# Minibinder design against a Cryomorphaceae DUF2958 protein

A tryptophan on a β-strand marks the binding site on the DUF2958 domain-containing protein from a Cryomorphaceae bacterium. Mutations were tried in an 89-residue minibinder against this site, each candidate building on the best design so far. All structures and binding effects here were computed, not measured.

Target sequence: MKLLTPELQQRFDEVGDQAEKPDPLVIAKFFDPVGSAIWYATRYNPDNNQCYGYITVKGYNDWGYFSMKALQNIKRPLAMSIKRDLSFREKPMSEAVPALKPQIRETQLQRARKETEKEHEPER

Starting binder: GRRERFLRRIFSGMSDEEQDELMAVIRAFLEGRISDDEARERLYELLKRLDGDELLVFFTSMFADIDSERGERFMRIFLRVIEEIMRSR

Co-folded model of the target and the binder:
């Protein structure tokens, strides 16, 4: 299965940089069909063939970069490879990974609090 | 920085000395100081007790910005070691 199709690349380009979004849109989900690793992609950089997103594997879950070339090259038993979840529809990270809701909500609240404080604080 | 911090968290089951040795193997191979066979042997010894699923995640993150022939060669060696480890379980 080809993971990074022209249509997917175009969608990453249309959405663009999401670095300032506390709850970024997850554009694609990749997974090991015979293991526990899942890659939730929010950005793609064509210059180095690299995605950024959230990665889950057993007891390790974190944001990070990952190579689409490396993903495509992984071979699993019975001639299986890493798959793109074709039933996955684009959604905010908080919906794709519900366990992240508290962290994302806290970030959203902190940003809202900072904006309110700036509006009411006198100049120094 | 951020890639190194992410990689260290994935391999929290490795001692600091083992993590330093892993980085030393990577650097030595990329700089042409060790052979394919030496890199494979040292990688196997370092990685053989680690979880296979975590090794796959590490692999995808480690090789995110490789753009050299020698880096691609190391990627293939690393992947072969992972496959051997996972097959032995």
């Amino acid at each position: 299965m080809k993971l990074l199709t022209p249509e997917l690349q175009q969608r990453f380009d249309e959405v663009g940089d999401q670095a300032e979004k506390p709850d970024p849109l997850v554009i694609a989900k990749f997974f090991d069909p015979v293991g526990s690793a899942i890659w939730y992609a929010t950005r793609y950089n064509p210059d180095n063939n690299q995605c950024y997103g959230y990665i889950t594997v057993k007891g390790y879950n974190d944001w990070g970069y990952f190579s689409m070339k490396a993903l495509q090259n992984i071979k699993r038993p019975l001639a299986m490879s890493i798959k793109r979840d074709l039933s996955f529809r684009e959604k905010p990270m908080s919906e794709a990974v519900p366990a992240l809701k508290p962290q994302i909500r806290e970030t959203q609240l902190q940003r809202a609090r900072k904006e309110t404080e700036k509006e009411h604080e006198p100049e120094r | 920085g951020r890639r190194e911090r992410f990689l260290r968290r994935i391999f929290s089951g490795m001692s600091d000395e083992e993590q330093d040795e892993l980085m030393a193997v990577i650097r030595a191979f990329l700089e042409g100081r060790i052979s394919d066979d030496e890199a494979r042997e040292r990688l196997y010894e370092l990685l053989k007790r680690l979880d296979g699923d975590e090794l796959l995640v590490f692999f995808t993150s480690m090789f995110a910005d490789i753009d050299s022939e020698r880096g691609e060669r190391f990627m293939r060696i690393f992947l072969r070691v992972i496959e051997e480890i996972m097959r032995s379980r």

## 1. Phe59His and Glu72Lys

This pair gave a large predicted loss, with no reliable binding pose. Binder Phe59, on helix 4, had rested against target Ala70 and Ile74, while Glu72, on helix 5, had formed a salt bridge with target Lys69. Either a polar ring on that nonpolar patch or the reversed charge could have been responsible.

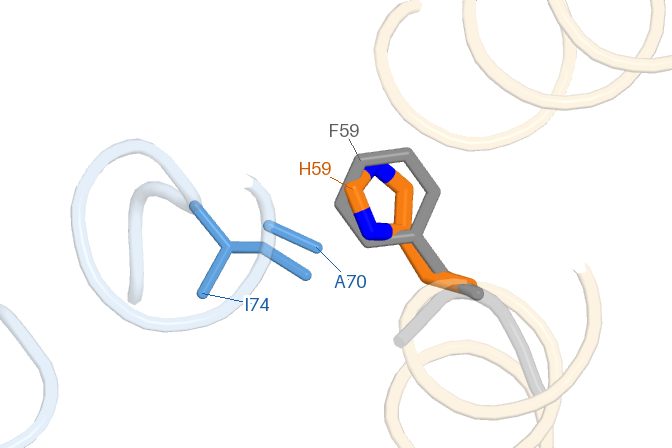
Phe59His beside target Ala70 and Ile74, with the old side chain gray, the new one orange and target residues blue. These views use one predicted model apiece and draw its polar contacts as dashes; a bond that most other predictions lack is treated as absent in the text.

## 2. Leu56Lys and Leu79Met

A large predicted loss followed, and the binder could not be placed with confidence. Leu56 on helix 4 had contacted target Ile74 and Arg76, and Leu79 on helix 5 had met target Asn73 and Ile74. Lysine beside an arginine may have been unfavorable, though methionine's share was unknown.

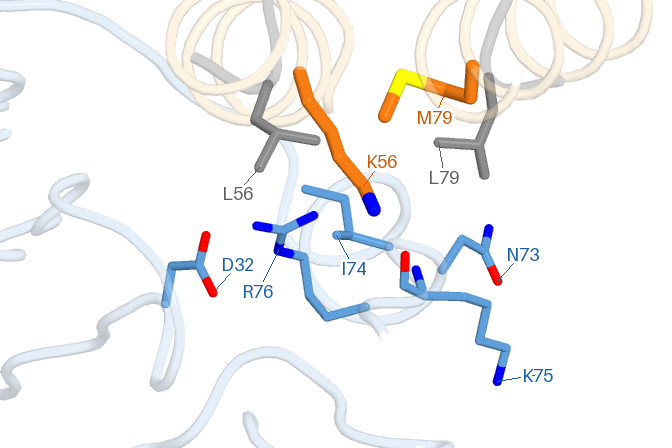
Leu56Lys and Leu79Met laid onto the earlier pose, near target Asn73, Ile74 and Arg76.

## 3. Glu54Asp and Glu83Asn

These mutations brought a predicted loss. Binder Glu54 had leaned on target Val57, which the shorter aspartate only grazed, while position 83 stayed marginal to target Lys75. Contacts elsewhere shifted in both directions, leaving the cause uncertain.

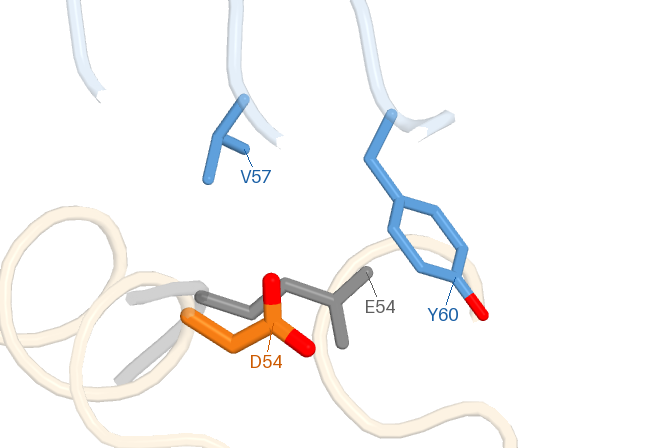
Glu54Asp near target Val57 and Tyr60.

## 4. Arg9Val and Leu56Trp

The candidate showed a large predicted loss and no dependable pose. Arg9, on binder helix 1, had lain against target Tyr60 and paired with Asp62, a salt bridge valine cannot make. Tryptophan may also have crowded target Ile74 and Arg76.

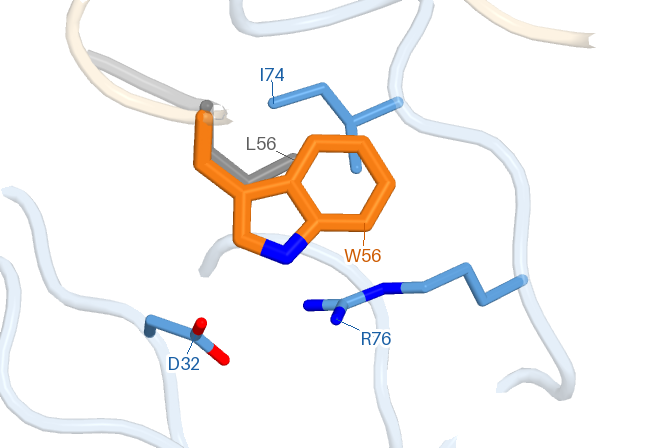
Leu56Trp near target Asp32, Ile74 and Arg76.

## 5. Phe6Met and Asp53Asn

The result was a large predicted loss, with the pose unresolved. Binder Phe6 had made no consistent contact, whereas Asp53 had hydrogen-bonded to target Ser36 and formed a salt bridge with Lys58. Losing that charge was the likelier cause, even though it had sat near target Asp32.

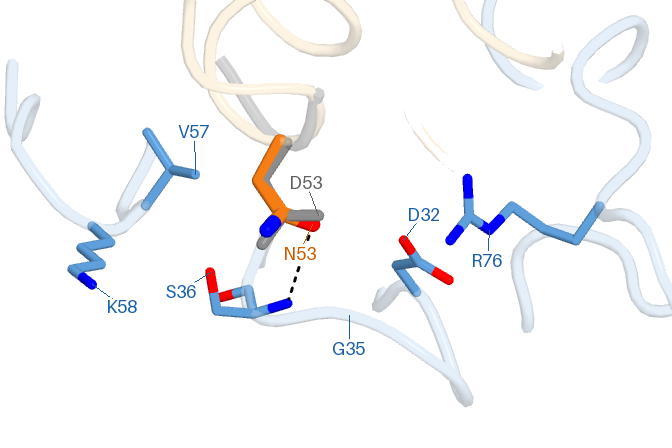
Asp53Asn among target Asp32, Ser36, Lys58 and Arg76.

## 6. Glu54His

Predicted binding was essentially unchanged. Histidine kept the contact with target Val57 and added a hydrogen bond to the Lys58 backbone. Lost contacts, including binder Val57 with target Trp39, may have offset this, and the mutation was not kept.

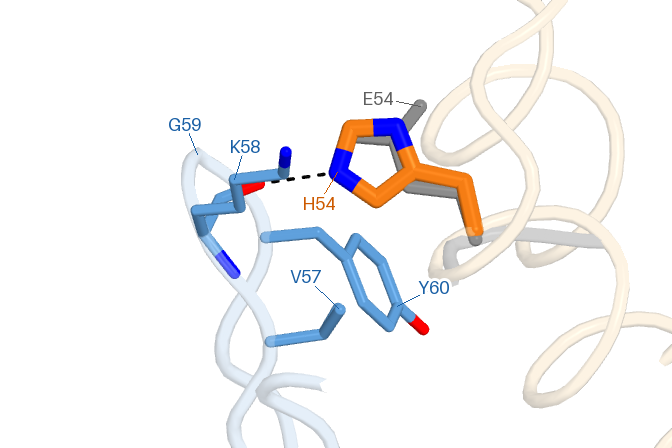
Glu54His beside target Val57 and Lys58.

## 7. Phe6Tyr and Ile10Asn

These helix 1 mutations produced no clear predicted change. Tyr6 skimmed target Tyr60, Asp62 and Trp63, and Asn10 brushed Tyr60 as isoleucine had, suggesting that both were peripheral. The starting binder remained the best design so far.

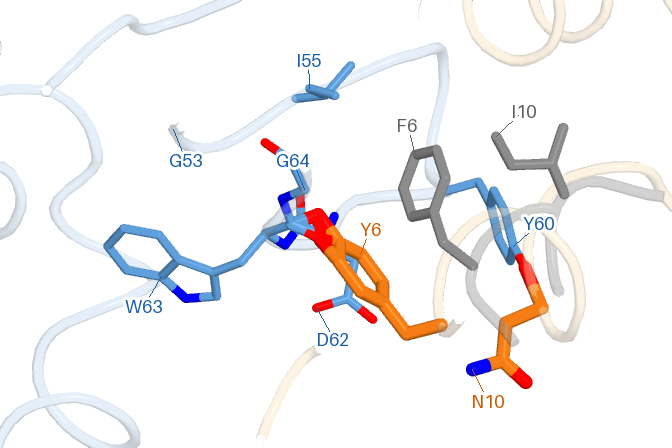
Phe6Tyr and Ile10Asn near target Tyr60, Asp62 and Trp63.

## 8. Leu56Lys and Asp65Asn

This combination led to a large predicted loss and no trustworthy pose. Binder Asp65, in a loop, had only grazed target Asn48. A second loss involving Lys56 strengthened the suspicion that positive charge did not suit the surface at target Ile74 and Arg76.

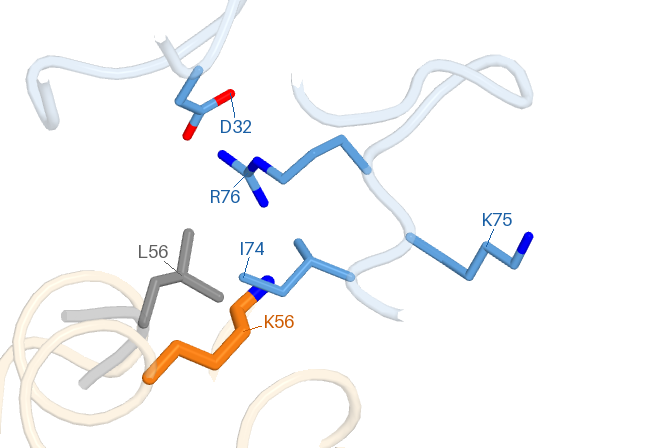
Leu56Lys laid onto the earlier pose, near target Asp32, Ile74 and Arg76.

## 9. Phe6Leu, Ser61Leu and Leu79Ala

Together these gave a large predicted gain and became the best design so far. On helix 4, Ser61 had hydrogen-bonded to the backbone of target Tyr65; leucine instead nestled against target Ile55, Tyr60 and Phe66. Leu6 just reached target Tyr60, and Ala79 largely withdrew from Asn73 and Ile74. Covering the hydrophobic patch with Leu61 was a plausible explanation, but no mutation was tested alone.

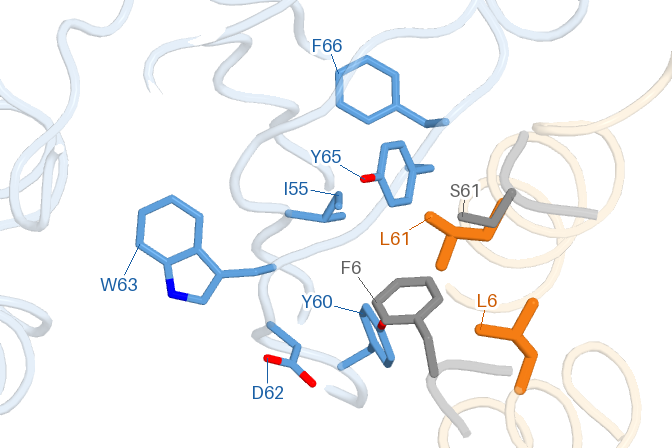
Ser61Leu and Phe6Leu near target Ile55, Tyr60 and Phe66.

## 10. Glu54His and Met86Phe

A predicted gain followed, and both mutations were carried forward. Binder Glu54 had by now lost steady contact, whereas histidine met target Val57 and Lys58 and hydrogen-bonded to the latter's backbone. Phe86, on helix 5, lay against target Arg76 as methionine had, possibly benefiting from an aromatic face beside the cation. His54 had been neutral in an earlier background, so the credit could not be assigned.

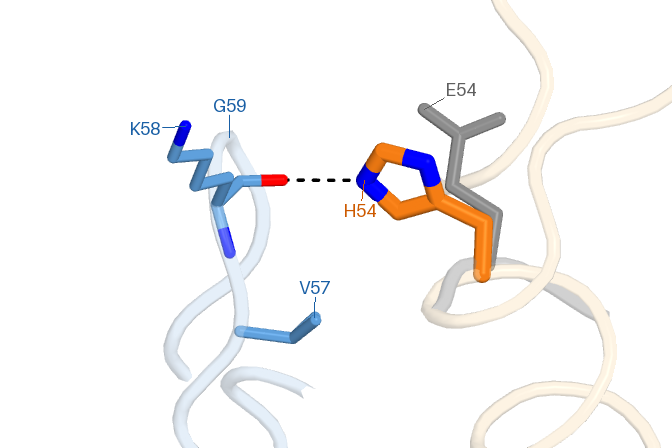
Glu54His beside target Val57, Lys58 and Gly59.

## 11. Thr60Met and Arg80Leu

The pair caused a large predicted loss. Binder Thr60 had hydrogen-bonded to target Trp39 and, backbone to backbone, to Ser67. Methionine still touched Trp39, Ala70 and Leu71 but made neither bond, and binder Leu61 lost target Phe66. Position 80 had no steady contact before or after, which pointed toward the threonine.

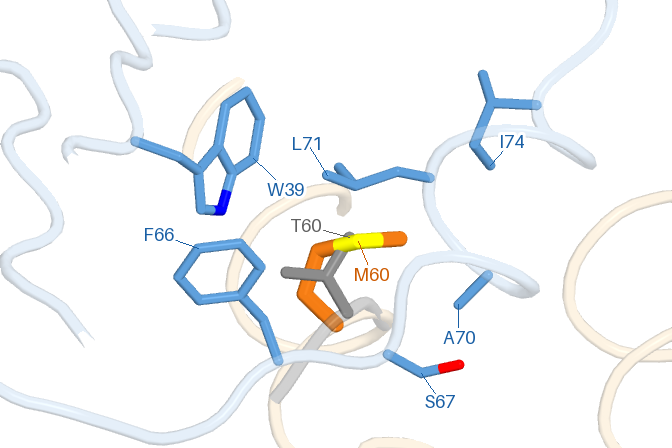
Thr60Met among target Trp39, Ser67, Ala70 and Leu71.

## 12. Phe63Met

This helix 4 mutation produced a predicted loss. Phenylalanine had only brushed target Ser67, while methionine lay against Ser67, Lys69 and Ala70. However, binder Glu72 lost its salt bridge to Lys69, and Leu61 left target Phe66. The ring may have helped hold its neighbors in place.

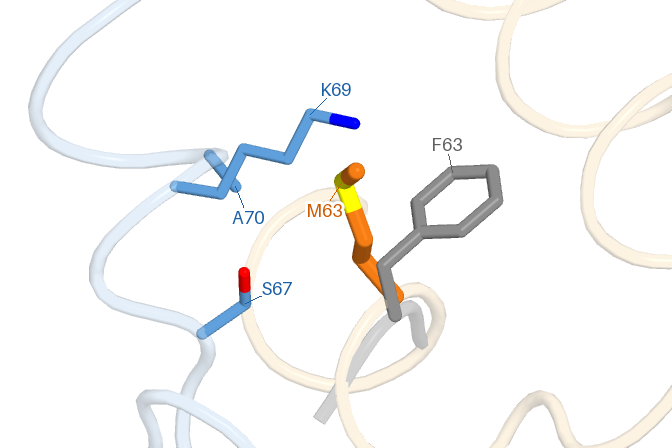
Phe63Met beside target Ser67, Lys69 and Ala70.

## 13. Leu56Ala

The mutation yielded a predicted gain and was kept. Leucine had pressed against target Asp32, Trp39 and Ile74; alanine only lightly met the last two. Meanwhile binder Asp53 paired with target Arg76, binder Val57 regained Trp39, and Phe86 reached target Pro77. A small side chain apparently let its neighbors settle, consistent with the losses in candidates carrying lysine or tryptophan here.

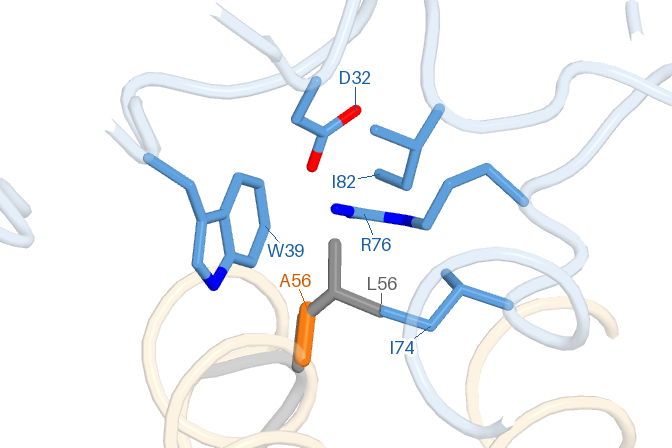
Leu56Ala near target Asp32, Trp39, Ile74 and Arg76.

## 14. Leu61Met

The prediction stayed about level, and leucine was retained. Methionine preserved the contacts with target Ile55 and Tyr60 but not Phe66, suggesting that the patch accepted either hydrophobic shape.

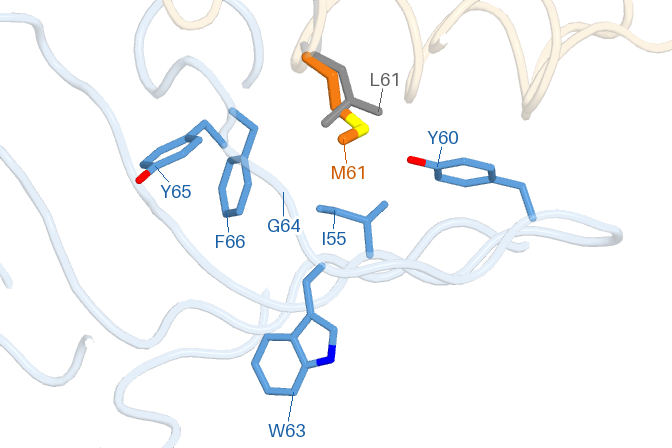
Leu61Met near target Ile55, Tyr60 and Phe66.

## 15. Phe63Met

Repeated in the Ala56 background, this mutation gave a large predicted loss. Methionine touched target Ala70, where phenylalanine had skimmed Ser67. The contacts did not explain the drop; a structural role for the ring remained possible.

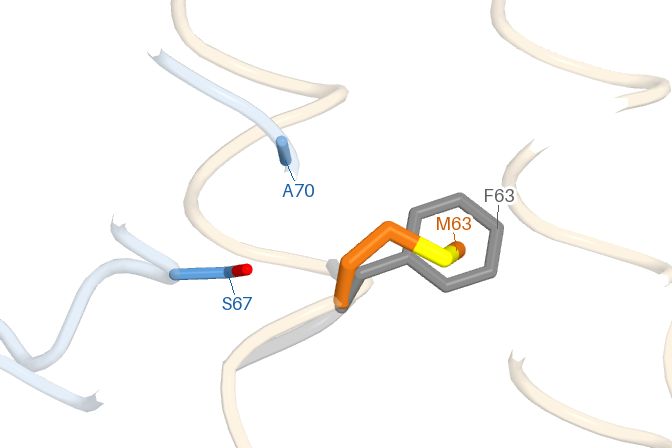
Phe63Met near target Ser67 and Ala70.

## 16. Glu72Asp

There was little predicted change, and glutamate stayed. The shorter aspartate lay less closely against target Lys69 but kept the salt bridge, suggesting that charge mattered more than length.

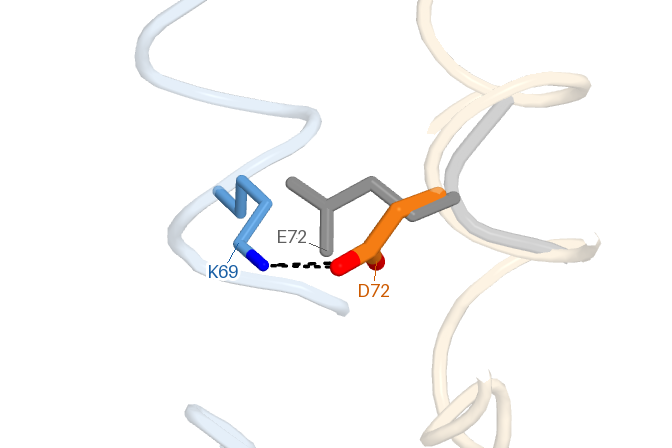
Glu72Asp facing target Lys69.

## 17. Glu4Ser, Gly52Pro and Glu72Asp

This candidate came out as a predicted loss. Binder Ser4 newly grazed target Asp62 and Trp63, Pro52 skimmed Arg76 as glycine had, and Asp72 still paired with Lys69. Binder Arg9 lost its salt bridge to Asp62, and His54 its bond to the Lys58 backbone. Since Asp72 alone had been neutral, serine or the rigid proline was more suspect.

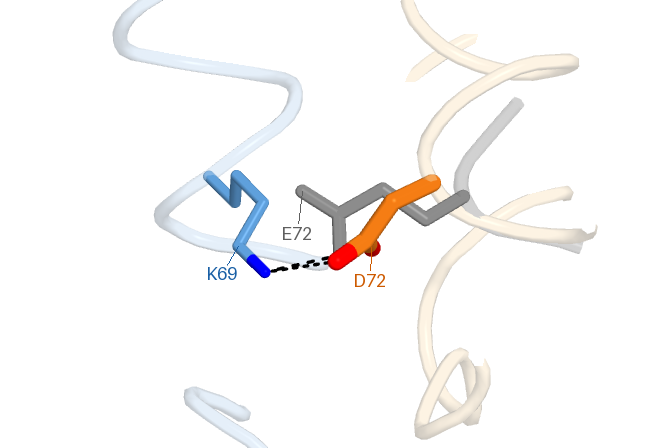
Glu72Asp beside target Lys69.

## What the predictions favored

Candidate 13 was the best overall, with a confidently modelled interface and a large predicted gain over the start. It carried Phe6Leu, Glu54His, Leu56Ala, Ser61Leu, Leu79Ala and Met86Phe.

Final binder: GRRERLLRRIFSGMSDEEQDELMAVIRAFLEGRISDDEARERLYELLKRLDGDHLAVFFTLMFADIDSERGERFMRIFARVIEEIFRSR

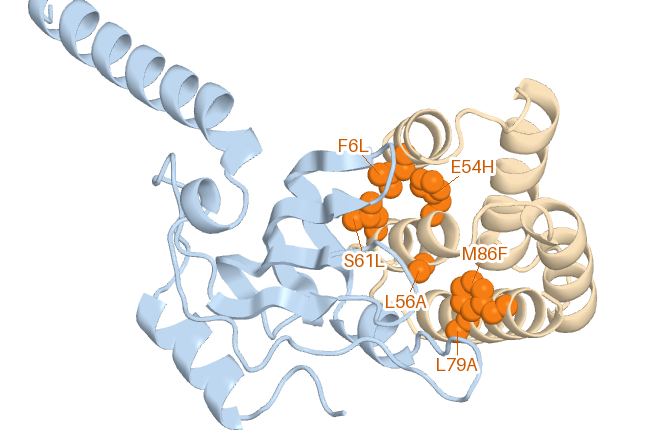
The final complex, with the target pale blue, the binder pale orange and side chains that differ from the start as orange spheres.

Binder helix 4 carried the center of the interface. The predictions favored Thr60 hydrogen-bonding to target Trp39, flanked by nonpolar Val57 and Phe59. Position 61 suited leucine or methionine against target Ile55 and Tyr60, position 56 suited a small alanine, and position 63 favored phenylalanine despite its slight contact.

Around the edge, the favored design paired binder Arg9 with target Asp62, Asp53 with target Ser36 and Arg76, and an acid at 72 with target Lys69. Binder His54 bonded to the target Lys58 backbone, and Phe86 covered target Lys75, Arg76 and Pro77.

The clearest mutation to avoid was Phe63Met. On weaker evidence from combined mutations, the predictions also disfavored bulk or positive charge at 56, a polar ring at 59, replacing Thr60, and removing or reversing the charges at 9, 53 and 72.